Designing a nanobody against a Micrococcaceae nucleotidyltransferase domain

The starting design is a nanobody of 112 residues, set against a nucleotidyltransferase domain-containing protein from Micrococcaceae. All structures and binding outcomes here are computed, and none has been tested by experiment. Residues are numbered sequentially along each chain, not by an antibody scheme.

Target sequence: MQVALFGSAARGDMRNDSDIDLLFIIHDGADDELYKQIGNLAVDVYGLTGNDVRPMIYEASEVRSAPIFDSIMREGVHVFGDRNWLSRRLRDSAAA

Starting nanobody: EVQLVESGGGLVQAGGSLRLSCVASGITFKYASMAWYRQPPGNERDWVATIFIDATFYADSVKGRFTVSRDNAKNTLYLQMNSLEPEDTATYYCWDNKHEIWGQGTLVTVSS

Computed backbone of the complex, before any changes:
């Protein structure tokens, strides 16, 4: 599981029109309690920043090469979990 | 394929109420991160409200007047709008953060 920030906040460019993209990558078949905890984390981030926070959840099996993940690999800030999960997943998909 | 269809717009007097609906297909709706945006005539699209799991977030301009909610059995996102004002006049759009798709919009006109 990996949690990362990206968007203008991840680039360190905090202007008045800044947004915060918050990505959660979780194991497949996660139970309702994990989803509830993720919702609570999003509320905490919003409360701390005061900015528009756009949370997103991907299950592990949904992760494949796509522009959003390229952006995270390039400029994302790791927050929690396995910091190398996304890089390994994308590498393994390409090697198939 | 993901599709979003908004409905429920119309003409309403200032101080009135209106409920918008957005029917989603092709997604696992229970955990979707979805939002309402609006585009006033001649202006850019503005964020209105977001629902994420059980959490809801609102723009300051609508806080206390608008409520976002969803019915997972019907795959439907709602926006309850109370105490409507003429500046709430806009085309309202449903948005799915993950799939980055818009609905076609539903027009709300608030007359003074």
């Amino acid at each position: 599981m990996q949690v990362a920030l990206f968007g203008s906040a991840a680039r360190g460019d905090m202007r008045n029109d800044s947004d915060i993209d918050l990505l959660f990558i979780i194991h497949d078949g996660a139970d309702d309690e994990l989803y509830k905890q993720i919702g609570n984390l999003a509320v905490d981030v919003y409360g701390l920043t005061g900015n528009d926070v756009r949370p997103m959840i991907y299950e592990a099996s949904e992760v494949r090469s796509a522009p959003i993940f390229d952006s995270i690999m390039r400029e994302g800030v790791h927050v929690f979990g396995d910091r190398n999960w996304l890089s390994r997943r994308l590498r393994d998909s390409a090697a198939a | 394929e993901v599709q979003l269809v908004e409905s429920g717009g119309g003409l309403v007097q200032a101080g009135g109420s209106l409920r918008l609906s957005c029917v989603a297909s092709g997604i696992t709706f229970k955990y979707a991160s979805m939002a309402w945006y609006r585009q006033p005539p001649g202006n850019e699209r503005d964020w209105v409200a977001t629902i994420f799991i059980d959490a809801t977030f609102y723009a300051d301009s609508v806080k206390g007047r608008f409520t976002v909610s969803r019915d997972n059995a019907k795959n439907t996102l709602y926006l309850q709008m109370n105490s409507l004002e003429p500046e709430d006049t806009a085309t309202y759009y449903c948005w799915d953060n993950k799939h980055e798709i818009w609905g076609q919009g539903t027009l709300v006109t608030v007359s003074s």

The nanobody lies across a target helix and the strand beside it. In CDR1, K30 and Y31 make polar contacts with target D32, and S33 hydrogen-bonds to the backbone of target P55. CDR2 lays F52, I53 and F57 along the helix, from target Y35 to Y46. Framework W47 rests on target D52, and K98 in CDR3 forms a salt bridge with target E62. This design is the current lead until a variant surpasses it.

Q: What does F52R do in CDR2?

A: It is predicted to impair binding, and the starting design stays. Binder F52 sits among target F24, I38, G39, A42, P55 and I57, whereas the arginine variant cannot be placed reliably. This nonpolar patch probably offers nothing to offset burying a charge.

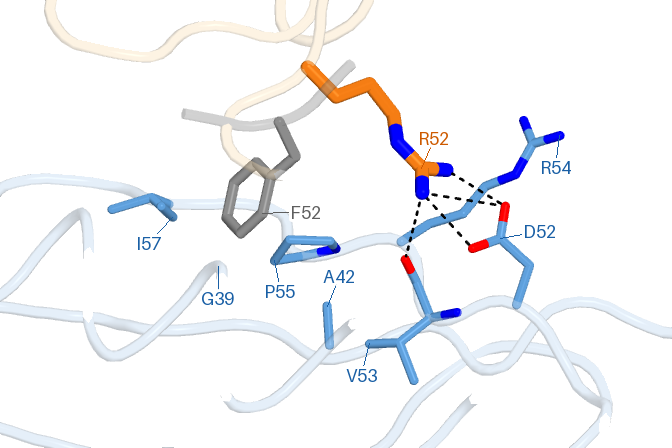
F52R near target G39, A42, P55 and I57, with the old side chain gray, the new one orange and target residues blue. Dashes in these pictures mark polar contacts in a single prediction; only those that persist from model to model count as bonds in the text.

Q: How does the combination Y31R/I53F/F57M/E100R fare?

A: Computed binding goes up, and this variant becomes the current lead. Binder R31 replaces tyrosine's hydrogen bond to target D32 with a salt bridge and also reaches the backbone of target A30. F53 keeps target Y35 but trades I38 and I57 for D32 and K36. M57 retains target A42 and Y46, losing V43. R100 touches target M56, close to the like charge of R54, where glutamate had no lasting contact. The pose also shifts, letting binder W47 and T50 hydrogen-bond to target D52, so no single mutation can take the credit.

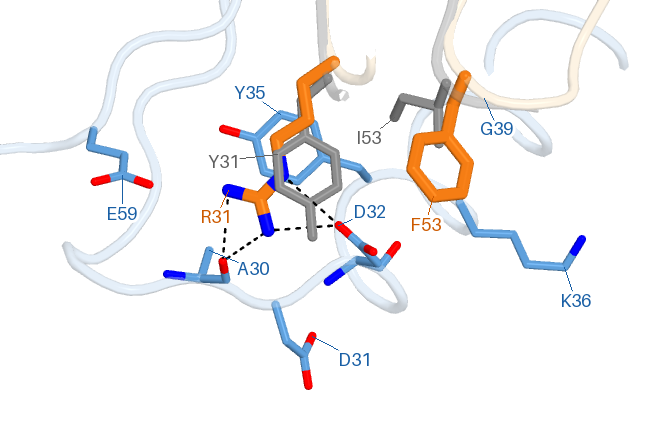
I53F and Y31R beside target A30, D32, Y35 and K36.

Q: What happens with Y58R in CDR2?

A: The mutation is predicted to be neutral and is not kept. Either residue hydrogen-bonds to target Y46 through its own backbone, which likely explains why the side chain matters little.

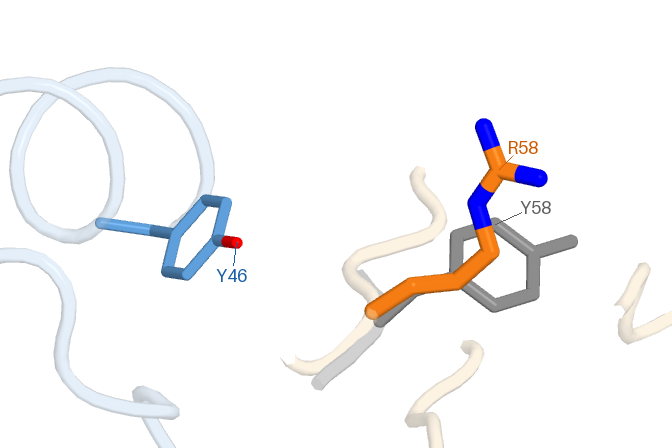
Y58R next to target Y46.

Q: And R31Y/M57Y/N97E/K98R, spread over all three loops?

A: This set is computed to be unfavorable, so the current lead stands. Binder Y31 reduces the salt bridge with target D32 to a hydrogen bond, while Y57 adds contact with target V43. E97 loses asparagine's hydrogen bonds to the backbone of target R54 and P55 and brings a negative charge near target D21. R98 still pairs with target E62 but loses a hydrogen bond to the I57 backbone. Repulsion from D21 is a plausible cost, though the effects cannot be separated.

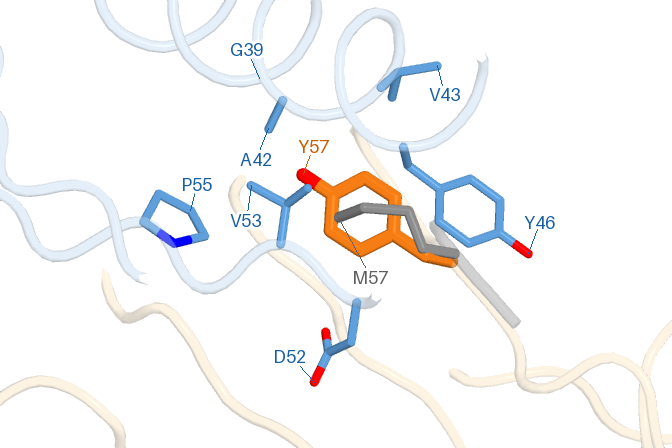
M57Y among target A42, V43 and Y46.

Q: What does R31P do in CDR1?

A: Computed binding is about the same, and arginine stays. Proline gives up the salt bridge with target D32 and the hydrogen bond to the A30 backbone, keeping only the packing against Y35. Those polar contacts apparently add little, perhaps because water competes for them.

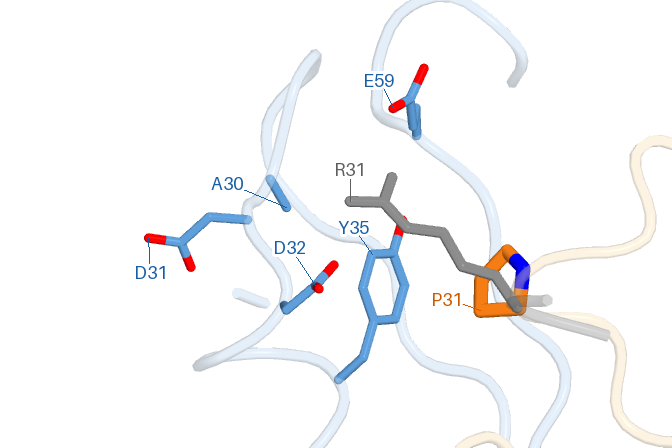
R31P near target A30, D32 and Y35.

Q: How does N97K in CDR3 turn out?

A: It is predicted to be deleterious and is set aside. Lysine forms a salt bridge with target D21, but loses asparagine's hydrogen bonds to the target backbone and lies near positively charged target R54. Binder R100 also comes away from target M56. The long, charged side chain may disturb its surroundings by more than the salt bridge repays.

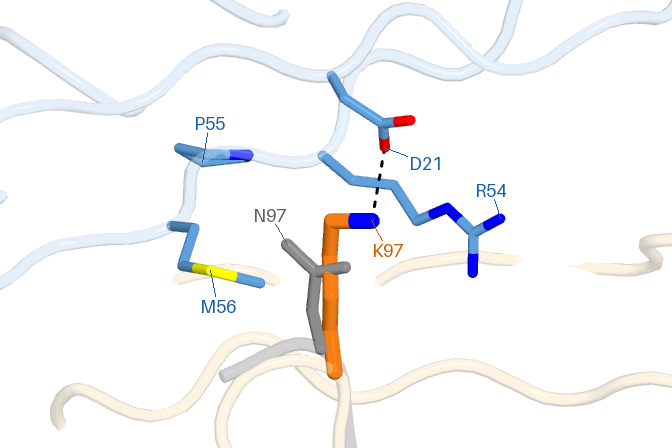
N97K with target D21, R54, P55 and M56.

Q: What about F52I?

A: It is predicted to improve binding greatly and gives the new current lead. Phenylalanine touches target Y35, I38, G39, P55 and I57, while isoleucine touches only G39 and P55, and some hydrogen bonds elsewhere disappear. However, binder M57 now reaches target V43, and R100 settles against target F6 and I68. A smaller nonpolar side chain seems to let the rest of the nanobody seat better.

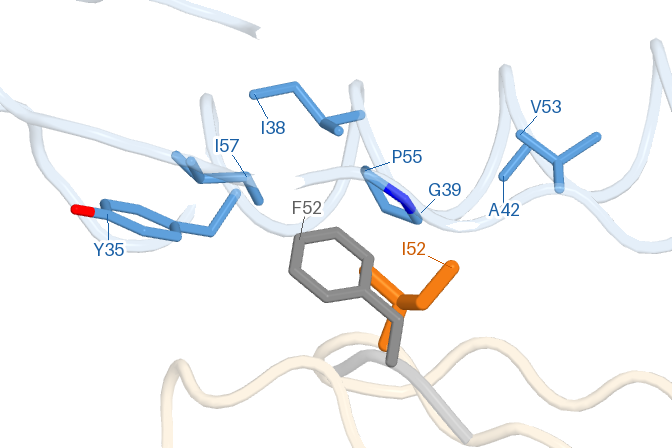
F52I beside target Y35, I38, G39, P55 and I57.

Q: Does M57F change anything?

A: Its predicted effect is neutral, and methionine is retained. Both side chains cover target A42, V43 and Y46. The ring also touches target D52, and binder Y37 gains a hydrogen bond to that aspartate, without evident benefit. Either hydrophobic residue appears adequate for this part of the helix.

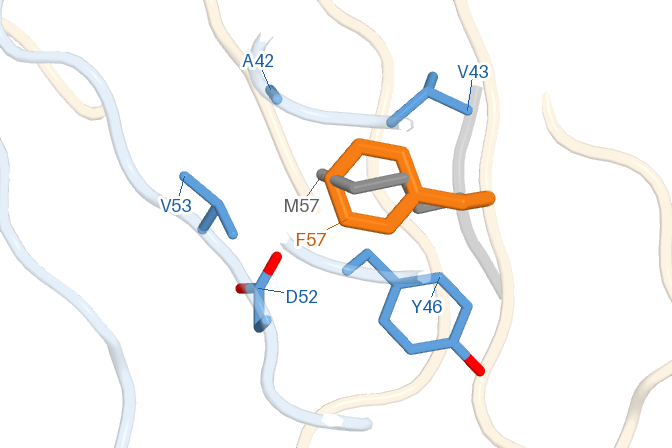
M57F against target A42, V43, Y46 and D52.

Q: What comes of R31Q/T50V/Y58R/N97F?

A: Computed binding goes down sharply, and the variant is dropped. No dependable pose emerges, so only the old contacts can guide us. Valine cannot make binder T50's hydrogen bond to target D52, glutamine lacks the charge R31 offers target D32 and E59, and phenylalanine may crowd target R54. Y58R alone was neutral in an earlier lead, but the cause here remains unresolved.

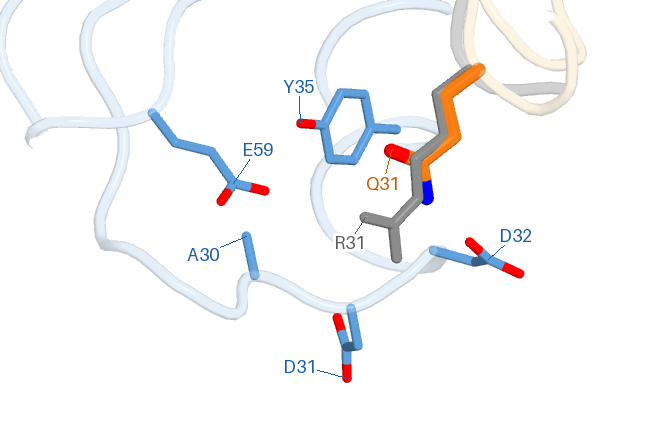
R31Q, overlaid on the earlier design's pose, near target D32, Y35 and E59.

Q: How does N97S fare?

A: Serine is predicted to be beneficial and is carried into the current lead. Asparagine by now only rests against target R54, whereas serine fits against both R54 and P55. Binder S33 gains contact with target P55, I52 with target I38, and framework E44 forms a salt bridge with target R15, although R31 loses target E59. A small, uncharged residue probably lets CDR3 approach the strand more closely.

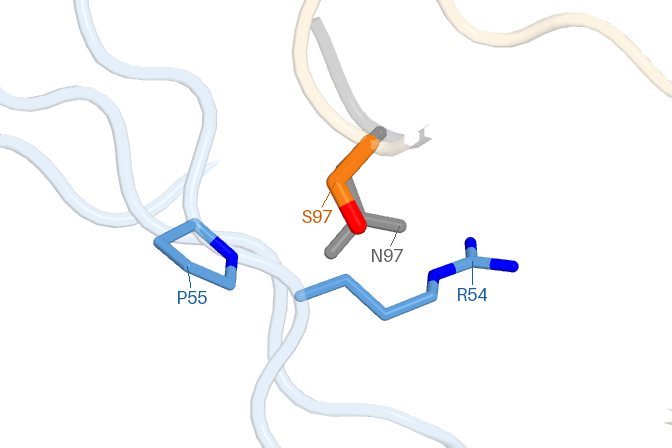
N97S beside target R54 and P55.

Q: What does R100E do in CDR3?

A: It is computed to be strongly unfavorable, so arginine remains. Binder R100 lies against target F6, M56 and I68 and forms a salt bridge with D21. Glutamate keeps only M56, and the salt bridge between binder E44 and target R15 goes too. Arginine's reach and its pairing with D21 seem to outweigh its closeness to target R54.

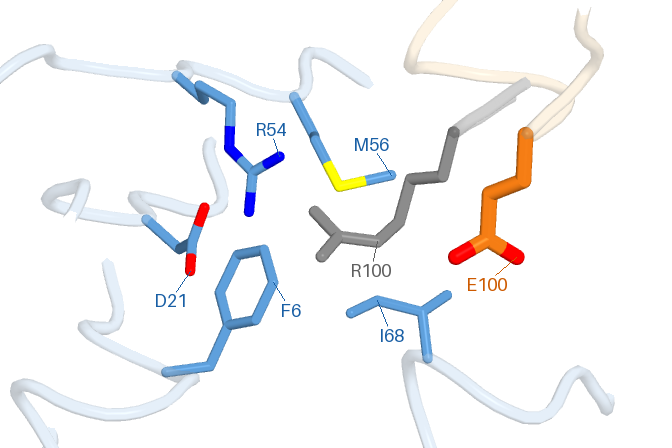
R100E among target F6, D21, R54, M56 and I68.

Q: And K98L, in the same loop?

A: Leucine is predicted to impair binding and is not adopted. It keeps contact with target Y58 and exchanges I57 for M56, but cannot form lysine's salt bridge with target E62. Binder R100 also loses target I68. Lysine likely suits this spot because its stem packs while its tip meets an acid.

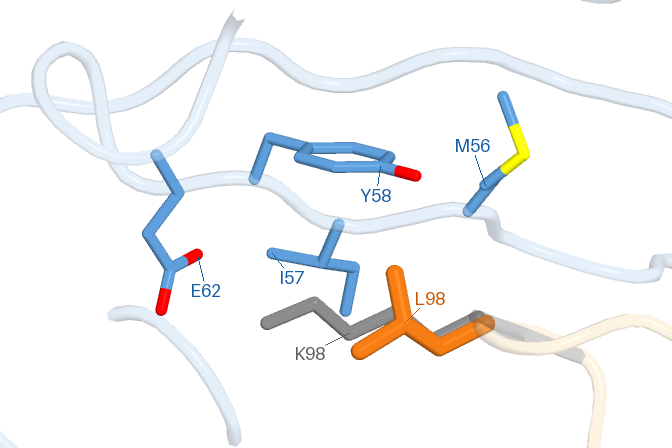
K98L near target M56, I57, Y58 and E62.

Q: What is the effect of F53L in CDR2?

A: Computed binding goes down, leaving the current lead in place. Both residues touch target D32, Y35 and K36, so the local contacts do not explain the difference. A flat ring may cover the helix better, and binder I52 does lose target I38 in this variant.

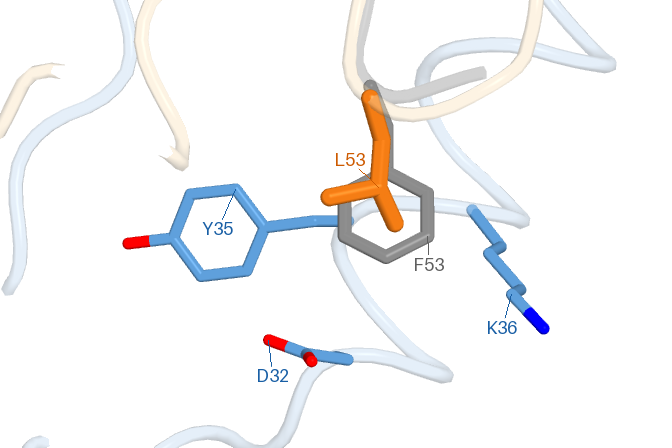
F53L against target D32, Y35 and K36.

Q: How does R31I/M57R/S97I/R100H turn out?

A: It is predicted to be strongly deleterious and is discarded. The variant has no trustworthy placement on the target. It removes the arginines that pair with target D32 and D21, puts a charge over target A42 and V43, and adds bulk beside target R54 and P55. Any of these could contribute.

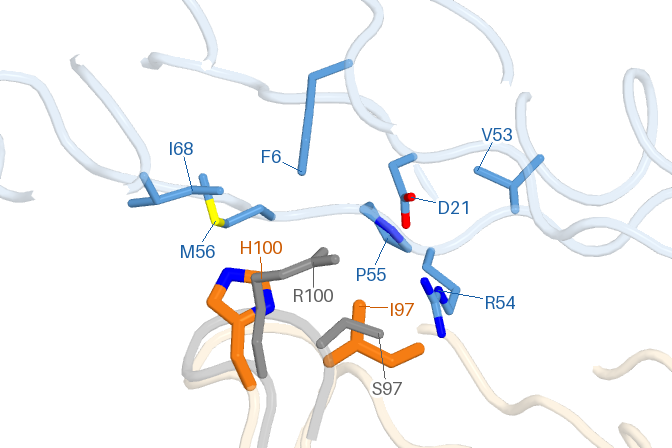
R100H and S97I, overlaid on the earlier design's pose, near target F6, D21, R54, P55 and I68.

Q: What does I52F do in this background?

A: Computed binding falls steeply, and isoleucine stays. The ring adds target Y35 and I57 to isoleucine's contacts with I38, G39 and P55. Yet binder S97 loses target R54 and P55, and E44 loses target R15. As in the earlier comparison, the bulkier residue appears to hold other parts of the interface apart.

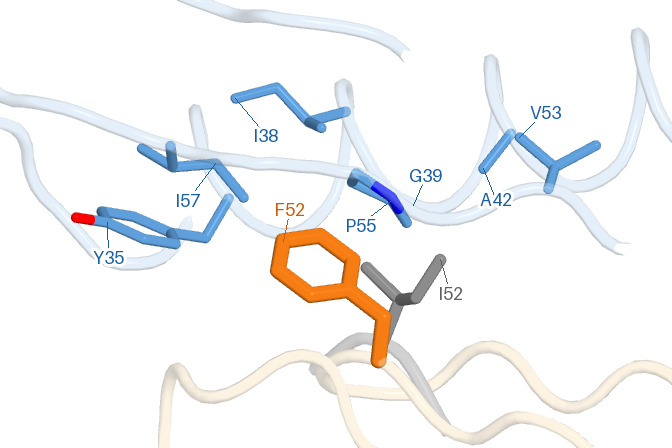
I52F among target Y35, I38, G39, P55 and I57.

Q: What happens with W95N, at the base of CDR3?

A: The mutation is predicted to impair binding severely and is not kept. Tryptophan lies against target R54, while asparagine makes no persistent contact. Binder S97 and I52 lose packing as well. The broad indole ring may both cradle the arginine and brace the loop.

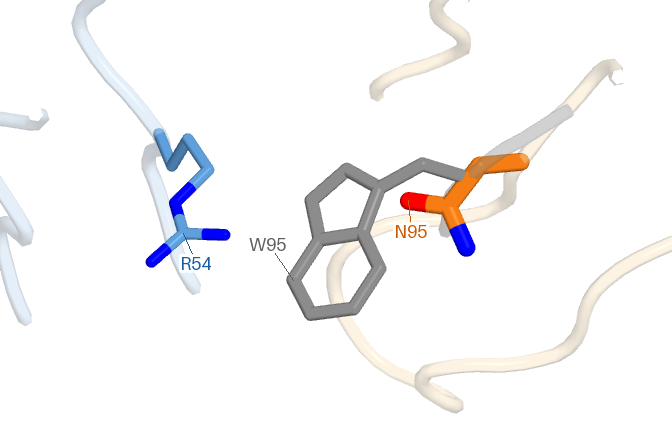
W95N beside target R54.

Q: What does F53W do?

A: Computed binding is essentially unchanged, and phenylalanine is retained. Tryptophan touches the same target residues, D32, Y35 and K36. Taken with the leucine result, this suggests that an aromatic face helps here but a larger one adds nothing.

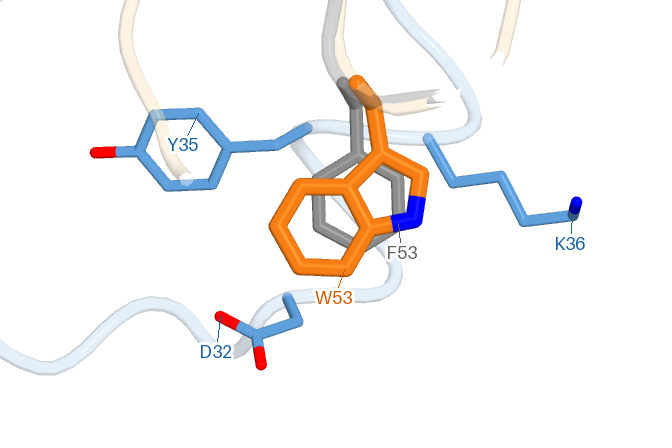
F53W against target D32, Y35 and K36.

The best design overall is the lead formed by N97S, which carries Y31R/F52I/I53F/F57M/N97S/E100R relative to the start. Its interface is modelled with confidence, and its predicted binding is far better than that of the starting nanobody.

Final nanobody: EVQLVESGGGLVQAGGSLRLSCVASGITFKRASMAWYRQPPGNERDWVATIIFDATMYADSVKGRFTVSRDNAKNTLYLQMNSLEPEDTATYYCWDSKHRIWGQGTLVTVSS

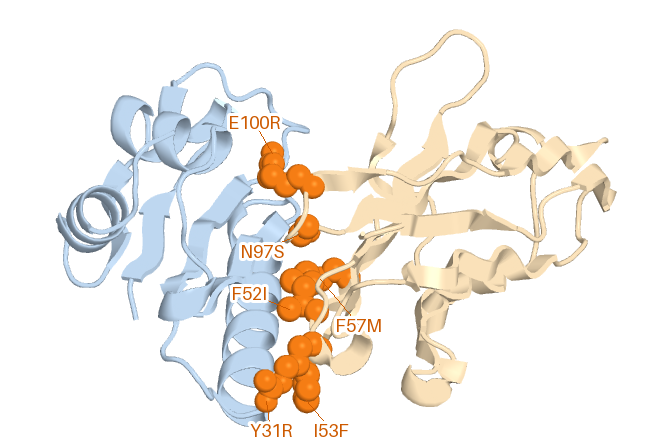
The whole final complex, with the target pale blue, the binder pale orange and side chains that differ from the start as orange spheres.

Along the target helix, the predictions favor nonpolar side chains of the right size. Binder position 52 does best with compact isoleucine against target I38, G39 and P55. Position 53 prefers an aromatic ring over target Y35 and K36, and position 57 accepts methionine or phenylalanine over target A42, V43 and Y46.

Along the target strand, they favor binder W95 against target R54, a small serine at 97, K98 paired with target E62, and R100 reaching target D21 while packing against F6, M56 and I68. Binder positions 31 and 58 look more tolerant. The predictions argue against bulk or charge at 52, a long charged residue at 97, an acid at 100, and giving up the rings at 53 and 95 or the charge at 98. An added local contact is worth little if the rest of the nanobody sits less well.